# Mutating a nanobody against a bacterial RelE/ParE family toxin

The target is a RelE/ParE family toxin from a bacterial type II toxin-antitoxin system: MNERTIKIVLSDDAKNFIKIQPLKAQQKIVYNIKKVEGGVMDKELFKKLDDTDIWELRTLFNGICYRLLSFWDNDEGALVIVTHGIIKKTQKTPSKEIAKAEAIRTEYFNDKKEQIWQK

The starting nanobody is: EVQLVESGGGLVEAGGSLRLSCVASGLTDSIYRMAWFRQVPGQEREFVSHILRYVPGTYYADSVKGRFTISRDNAKNAMYLQMNELKPDDTAVYYCAALTKPGGSFRSPSGYNFWGQGTQVTVSS

Folding the sequences together gives this model.
Amino acid sequence: MNERTIKIVLSDDAKNFIKIQPLKAQQKIVYNIKKVEGGVMDKELFKKLDDTDIWELRTLFNGICYRLLSFWDNDEGALVIVTHGIIKKTQKTPSKEIAKAEAIRTEYFNDKKEQIWQK
Amino acid sequence: EVQLVESGGGLVEAGGSLRLSCVASGLTDSIYRMAWFRQVPGQEREFVSHILRYVPGTYYADSVKGRFTISRDNAKNAMYLQMNELKPDDTAVYYCAALTKPGGSFRSPSGYNFWGQGTQVTVSS
Repeated sequence: MNERTIKIVLSDDAKNFIKIQPLKAQQKIVYNIKKVEGGVMDKELFKKLDDTDIWELRTLFNGICYRLLSFWDNDEGALVIVTHGIIKKTQKTPSKEIAKAEAIRTEYFNDKKEQIWQK
Repeated sequence: EVQLVESGGGLVEAGGSLRLSCVASGLTDSIYRMAWFRQVPGQEREFVSHILRYVPGTYYADSVKGRFTISRDNAKNAMYLQMNELKPDDTAVYYCAALTKPGGSFRSPSGYNFWGQGTQVTVSS
């Protein structure tokens, strides 16, 4: 097996976001997630947002831009944590959504520090 | 802008179990972390457990680890504390707490900006 394995973990909010989309959009989003898990690092599928630690899983379907905001946890190997999903209606990802993802990332790593310290 | 309501407290014999619930209302999308604290009269509030809202992450005070399990149901805006193997030392008022602005202490009451009214748990010997 020569494929790079990336593990993508969806938050409940990200799962709910996907579930409420039309079925074909759900299938395209899941297909693209699986491509990234298999090591496809195409910036049209998975791209770091400039000047942030946030990455987007990107899906275009029927003219609608679906974005799953995420971050890497490199301490766990190739683990990607997905915080939530948005439909991008402008050229730029809204700063409010980036700030939300960054806040979630901060809470995640601060919690991990507490877990390590407790052990 | 966030209201928290606890339920599920009561009287139970040592070794027994109780399940606490906390239901949040208002601007619940702003909640990043929730926690349980407990308080015995004349003492400061003691951290019990926390859970992250958006990503996996739970943490327990040493005194309850292995006996208590925190969980959440974001669709219901609810957090739960399953308390097993209860001891008389677990007797306290249990408070639900929420954080809507990230950063701040995980284990101090000052790290949370919304609080419920509390629910009494009494463990008899």

The site centres on an acidic helical stretch of the target, running from A103 and I104 past E107, D111 and E114 to Q118, with I81, D12 and D13 alongside. Numbering is sequential along each chain and follows no antibody scheme. All structures and binding effects here are computed predictions, with none measured at the bench.

Round 1. L52→Y/P56→F changes two CDR2 residues: L52 rests against target E107 and D111, while P56 only grazes target Y108. The predicted effect is strongly negative. No reliable binding pose emerges, perhaps because the loop lacks room for one or both aromatic rings.

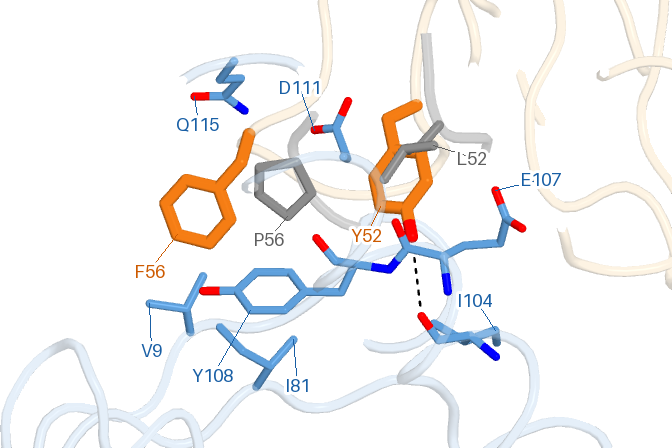
L52→Y/P56→F near target E107, Y108 and D111, with old side chains gray, new ones orange and target residues blue. The close-ups each come from a single predicted structure, whose polar contacts are dashed; the text counts only contacts that most of the models share.

Round 2. T58→P/G103→V replaces two residues that make backbone hydrogen bonds, T58 in CDR2 to target Q115 and G103 in CDR3 to target E107. Predicted binding is greatly reduced, and the nanobody cannot be placed with confidence. Proline removes an amide hydrogen and valine restricts a flexible backbone, so either could disrupt these bonds.

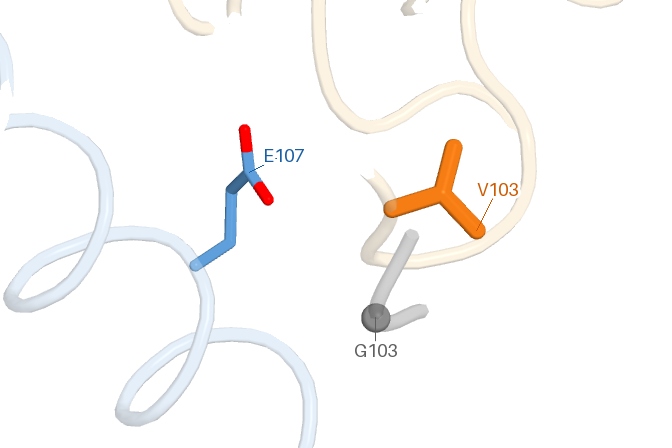
G103→V beside target E107.

Round 3. In Y32→S/R107→Y, the CDR1 tyrosine being replaced lies on target A103 and I104, and the CDR3 arginine forms a salt bridge with target E114. The pair is far inferior by the score, with no dependable pose. Lost packing, lost charge or the new ring's bulk could each contribute.

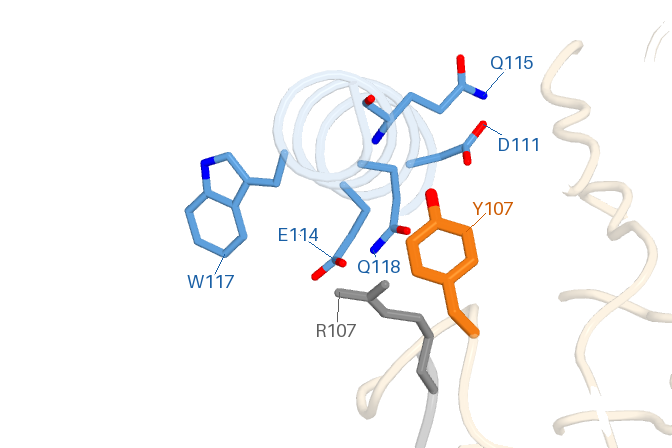
R107→Y near target E114, Q115 and Q118.

Round 4. Y54→S/L99→R removes a CDR2 ring that contacts target D13, K100 and I104, and a CDR3 leucine that just brushes target E107. Predicted binding is improved, making this the incumbent. S54 hydrogen-bonds to target D13 and still touches I104, while binder R53 gains a salt bridge to that aspartate and binder Y32 loses target I104. R99 finds no steady partner. The smaller serine may let CDR2 settle against the acidic patch, although neither mutation is tested alone.

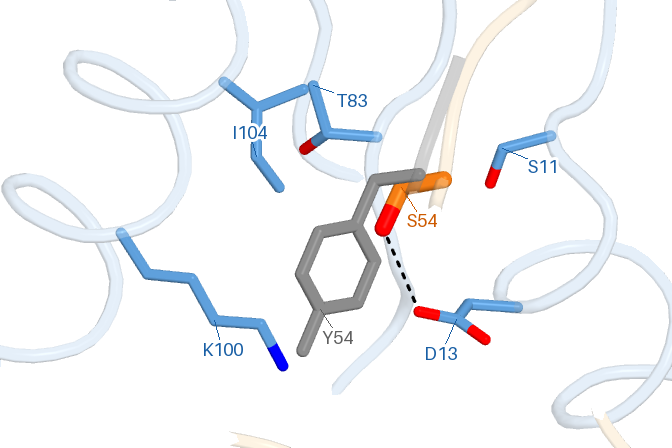
Y54→S among target D13, K100 and I104.

Round 5. R53→L/F106→I alters the arginine now paired with target D13 and the CDR3 ring lying across target N110, D111 and E114. This is expected to hurt badly. The pose is too uncertain to read, but leucine cannot make a salt bridge and isoleucine probably covers the helix less well.

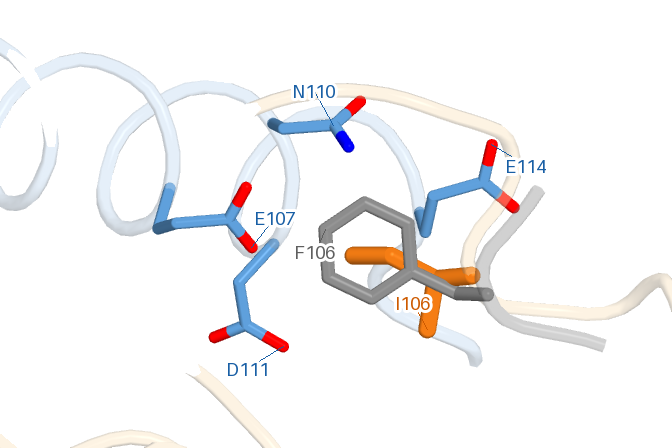
F106→I against target N110, D111 and E114.

Round 6. P102→V/R107→L changes CDR3, where P102 touches target A103 and R107 pairs with target E114 and hydrogen-bonds to Q118. Predicted binding is essentially unchanged, so the incumbent stays. V102 reaches target T106 as well as A103, whereas L107 hardly meets the arginine's former partners. A gain and a loss may be cancelling.

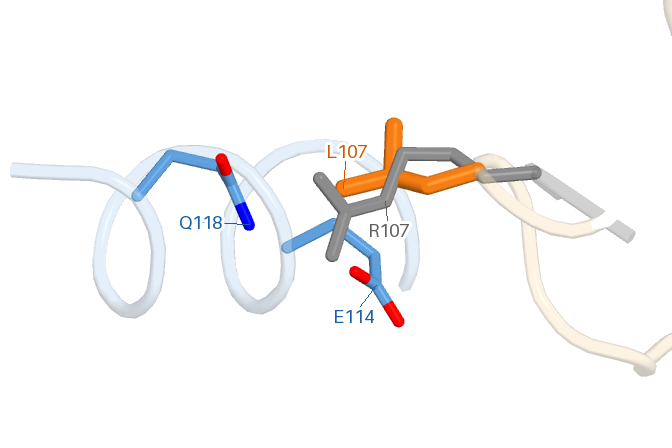
R107→L near target E114 and Q118.

Round 7. H50→R replaces a CDR2 histidine hydrogen-bonded to target D111. The predicted effect is sharply negative, leaving no trustworthy pose. Arginine complements aspartate in charge, so the likely problem is fit: it may be too long for the space histidine occupies.

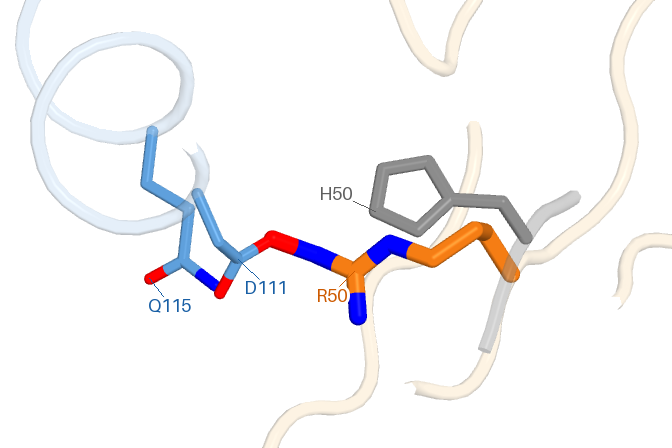
H50→R beside target D111 and Q115.

Round 8. R33→A trims a CDR1 arginine that forms a salt bridge with target E107. The variant is superior by the score and becomes the incumbent. A33 makes no lasting contact, but binder R99, carried since round 4, now pairs with target E107. Binder P102 also meets that glutamate, and binder Y32 regains target I104. The two arginines may have been competing for one carboxylate, with R99 allowing better packing nearby.

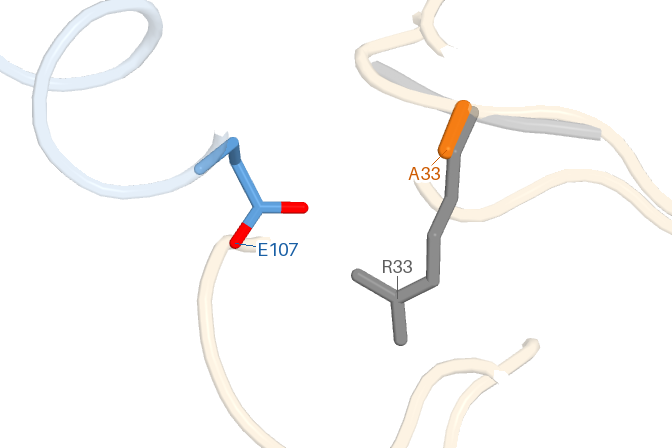
R33→A beside target E107.

Round 9. Y32→M/F106→L exchanges two rings for aliphatic side chains. Y32 covers target A103, I104 and E107, and F106 covers target E107, N110, D111 and E114. Predicted binding is reduced. M32 misses target I104, and L106 packs only against target D111, though its backbone bond to E114 survives. Binder S54 and P102 also lose contacts, while L52 and P56 gain some. One or both rings probably supply a breadth of surface that the replacements lack.

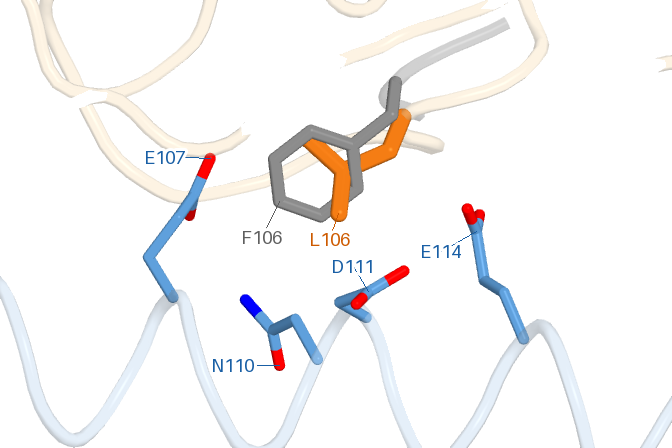
F106→L against target E107, N110, D111 and E114.

Round 10. H50→R returns, now alongside A33, again replacing the hydrogen-bond partner of target D111. It is far inferior to the incumbent by the score, with no convincing pose. The same result with and without binder R33 suggests a local requirement for histidine's size or geometry.

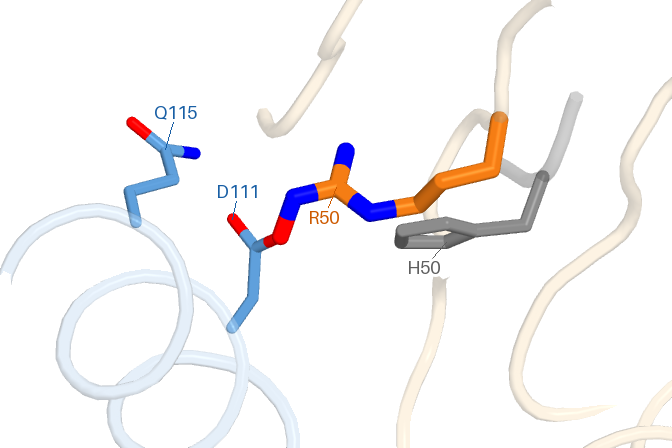
H50→R with target D111 and Q115.

Round 11. Y32→S/R99→H changes the ring on target A103, I104 and E107, together with the arginine paired to that glutamate. The predicted effect is negative. Both new residues hydrogen-bond to target E107, but binder R53 and S54 lose their bonds to target D13, and binder P102 leaves target A103. The new hydrogen bonds seem a poor exchange for broad packing and a salt bridge.

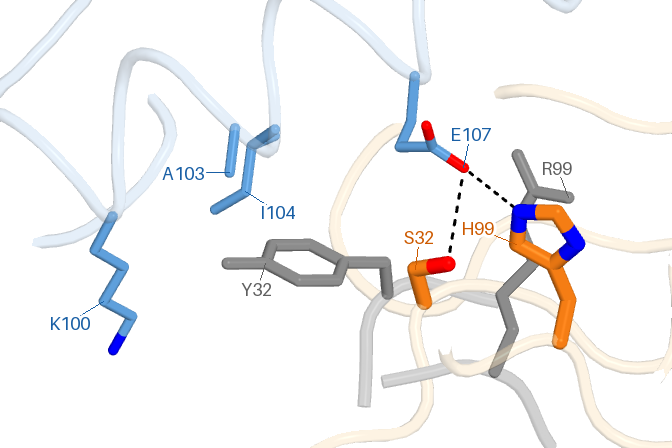
Y32→S/R99→H near target A103, I104 and E107.

Round 12. P102→V/R107→Q replaces a proline touching target A103 and E107 and an arginine bonded to target E114 and Q118. This is expected to help, and both mutations pass into the incumbent. V102 adds target T106, and Q107 lies against target E114 and Q118 without a salt bridge. Binder P56 gains target V9, and binder Y59 gains target Q118. Glutamine may suit this polar surface better than the leucine of round 6, but that design also still had R33.

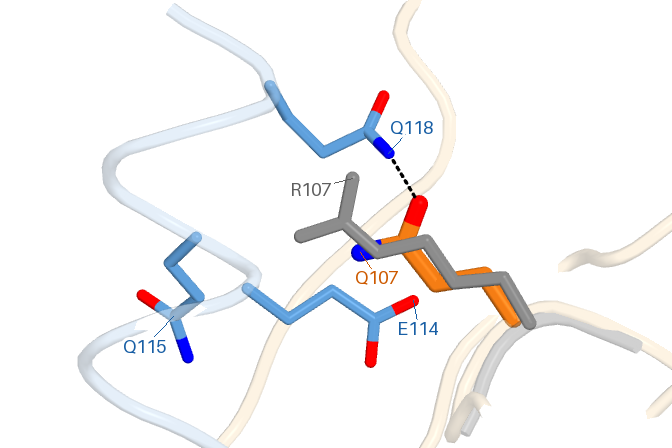
R107→Q near target E114, Q115 and Q118.

Round 13. Y32→D/S54→D replaces the ring on target A103, I104 and E107, and a serine that by now only skims target S11, D12, D13 and T83. Predicted binding is severely reduced, and no reliable complex emerges. Repulsion is a plausible cause, since both carboxylates would face acidic residues, and losing the ring may add to it.

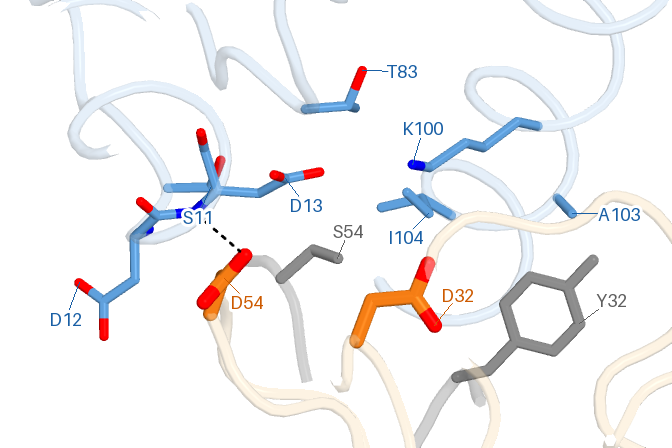
Y32→D/S54→D near target D12, D13, A103 and I104.

Round 14. S54→R/V102→P lengthens that lightly engaged serine and restores proline where valine contacts target A103, T106 and E107. The result is inferior by the score. R54 forms a salt bridge with target D13 and touches I104, but sits near the positive charge of target K100. P102 keeps only target E107. Repulsion, thinner packing or both may outweigh the new bridge.

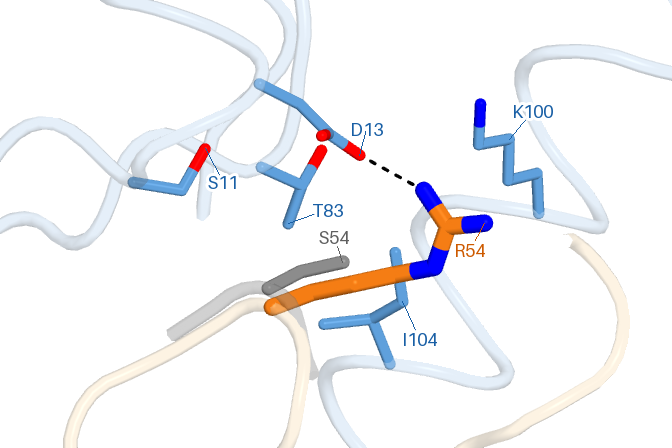
S54→R among target D13, K100 and I104.

Round 15. T58→I/F106→I changes the threonine whose backbone bonds to target Q115 and the ring on target E107, N110 and D111. This is expected to hurt. Both isoleucines keep their predecessors' contacts, so these do not explain the result. Elsewhere binder G103 loses its backbone bond to target E107 while binder L52 moves against that residue, which may reflect an unfavourable shift of CDR3.

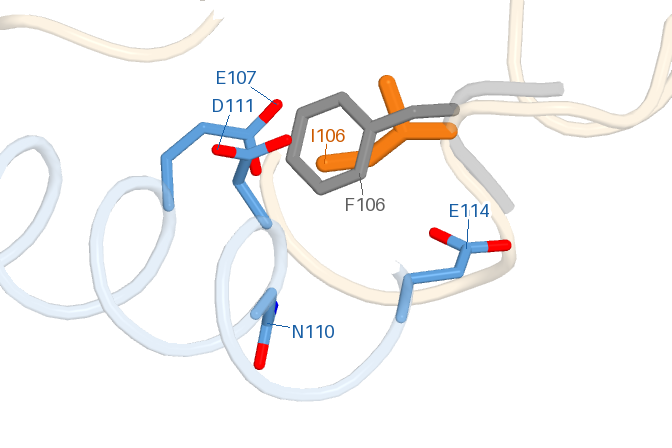
F106→I with target E107, N110, D111 and E114.

Round 16. L52→F/R53→H enlarges a leucine seated on target Y108 and D111 and replaces an arginine that no longer has a steady target partner. The predicted effect is strongly negative. F52 contacts target E107 and D111, and H53 remains unengaged. Binder V55, T58 and Y59 lose their respective contacts with target Y108, Q115 and Q118. The larger ring may displace CDR2, which would also fit round 1, though neither round isolates position 52.

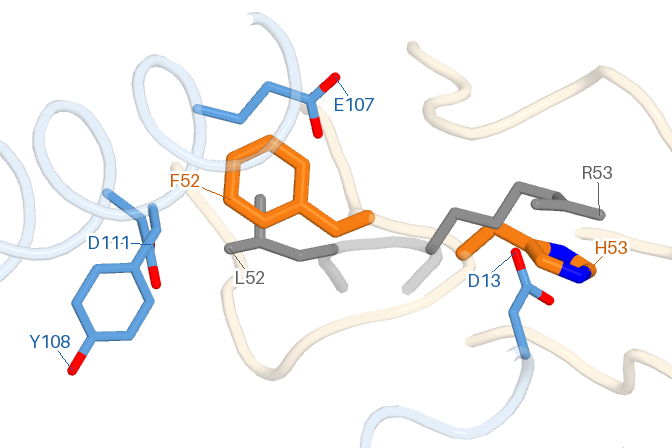
L52→F/R53→H near target D13, E107, Y108 and D111.

The best design is the incumbent from round 12, carrying R33→A/Y54→S/L99→R/P102→V/R107→Q, and its predicted binding is greatly improved over the start. Its sequence is: EVQLVESGGGLVEAGGSLRLSCVASGLTDSIYAMAWFRQVPGQEREFVSHILRSVPGTYYADSVKGRFTISRDNAKNAMYLQMNELKPDDTAVYYCAARTKVGGSFQSPSGYNFWGQGTQVTVSS

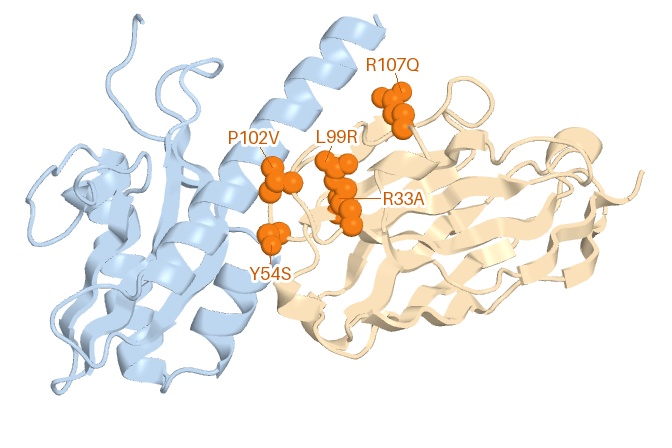
The final complex, with the target pale blue, the binder pale orange and side chains that differ from the start as orange spheres.

Against this target, the predictions favor close packing along the helix with a few well-placed polar partners. They favor aromatic rings at binder positions 32 and 106, valine at 102 over target A103 and T106, and glutamine at 107 beside target E114 and Q118. In CDR2, the modestly sized L52, V55 and P56 together cover target V9, I81, I104 and Y108, with a small serine at 54. Binder H50 bonds to target D111, framework R72 pairs with target D12, and target E107 is best served by binder R99 with alanine at 33. The backbones of binder T58 and G103 add hydrogen bonds.

The predictions disfavor arginine at binder position 50 and, on the weaker evidence of paired mutations, aromatic bulk at 52, loss of the rings at 32 and 106, aspartates facing the acidic patches, and backbone restrictions at 58 and 103. Acidic as the site is, a salt bridge appears useful only where the surrounding packing can accommodate it.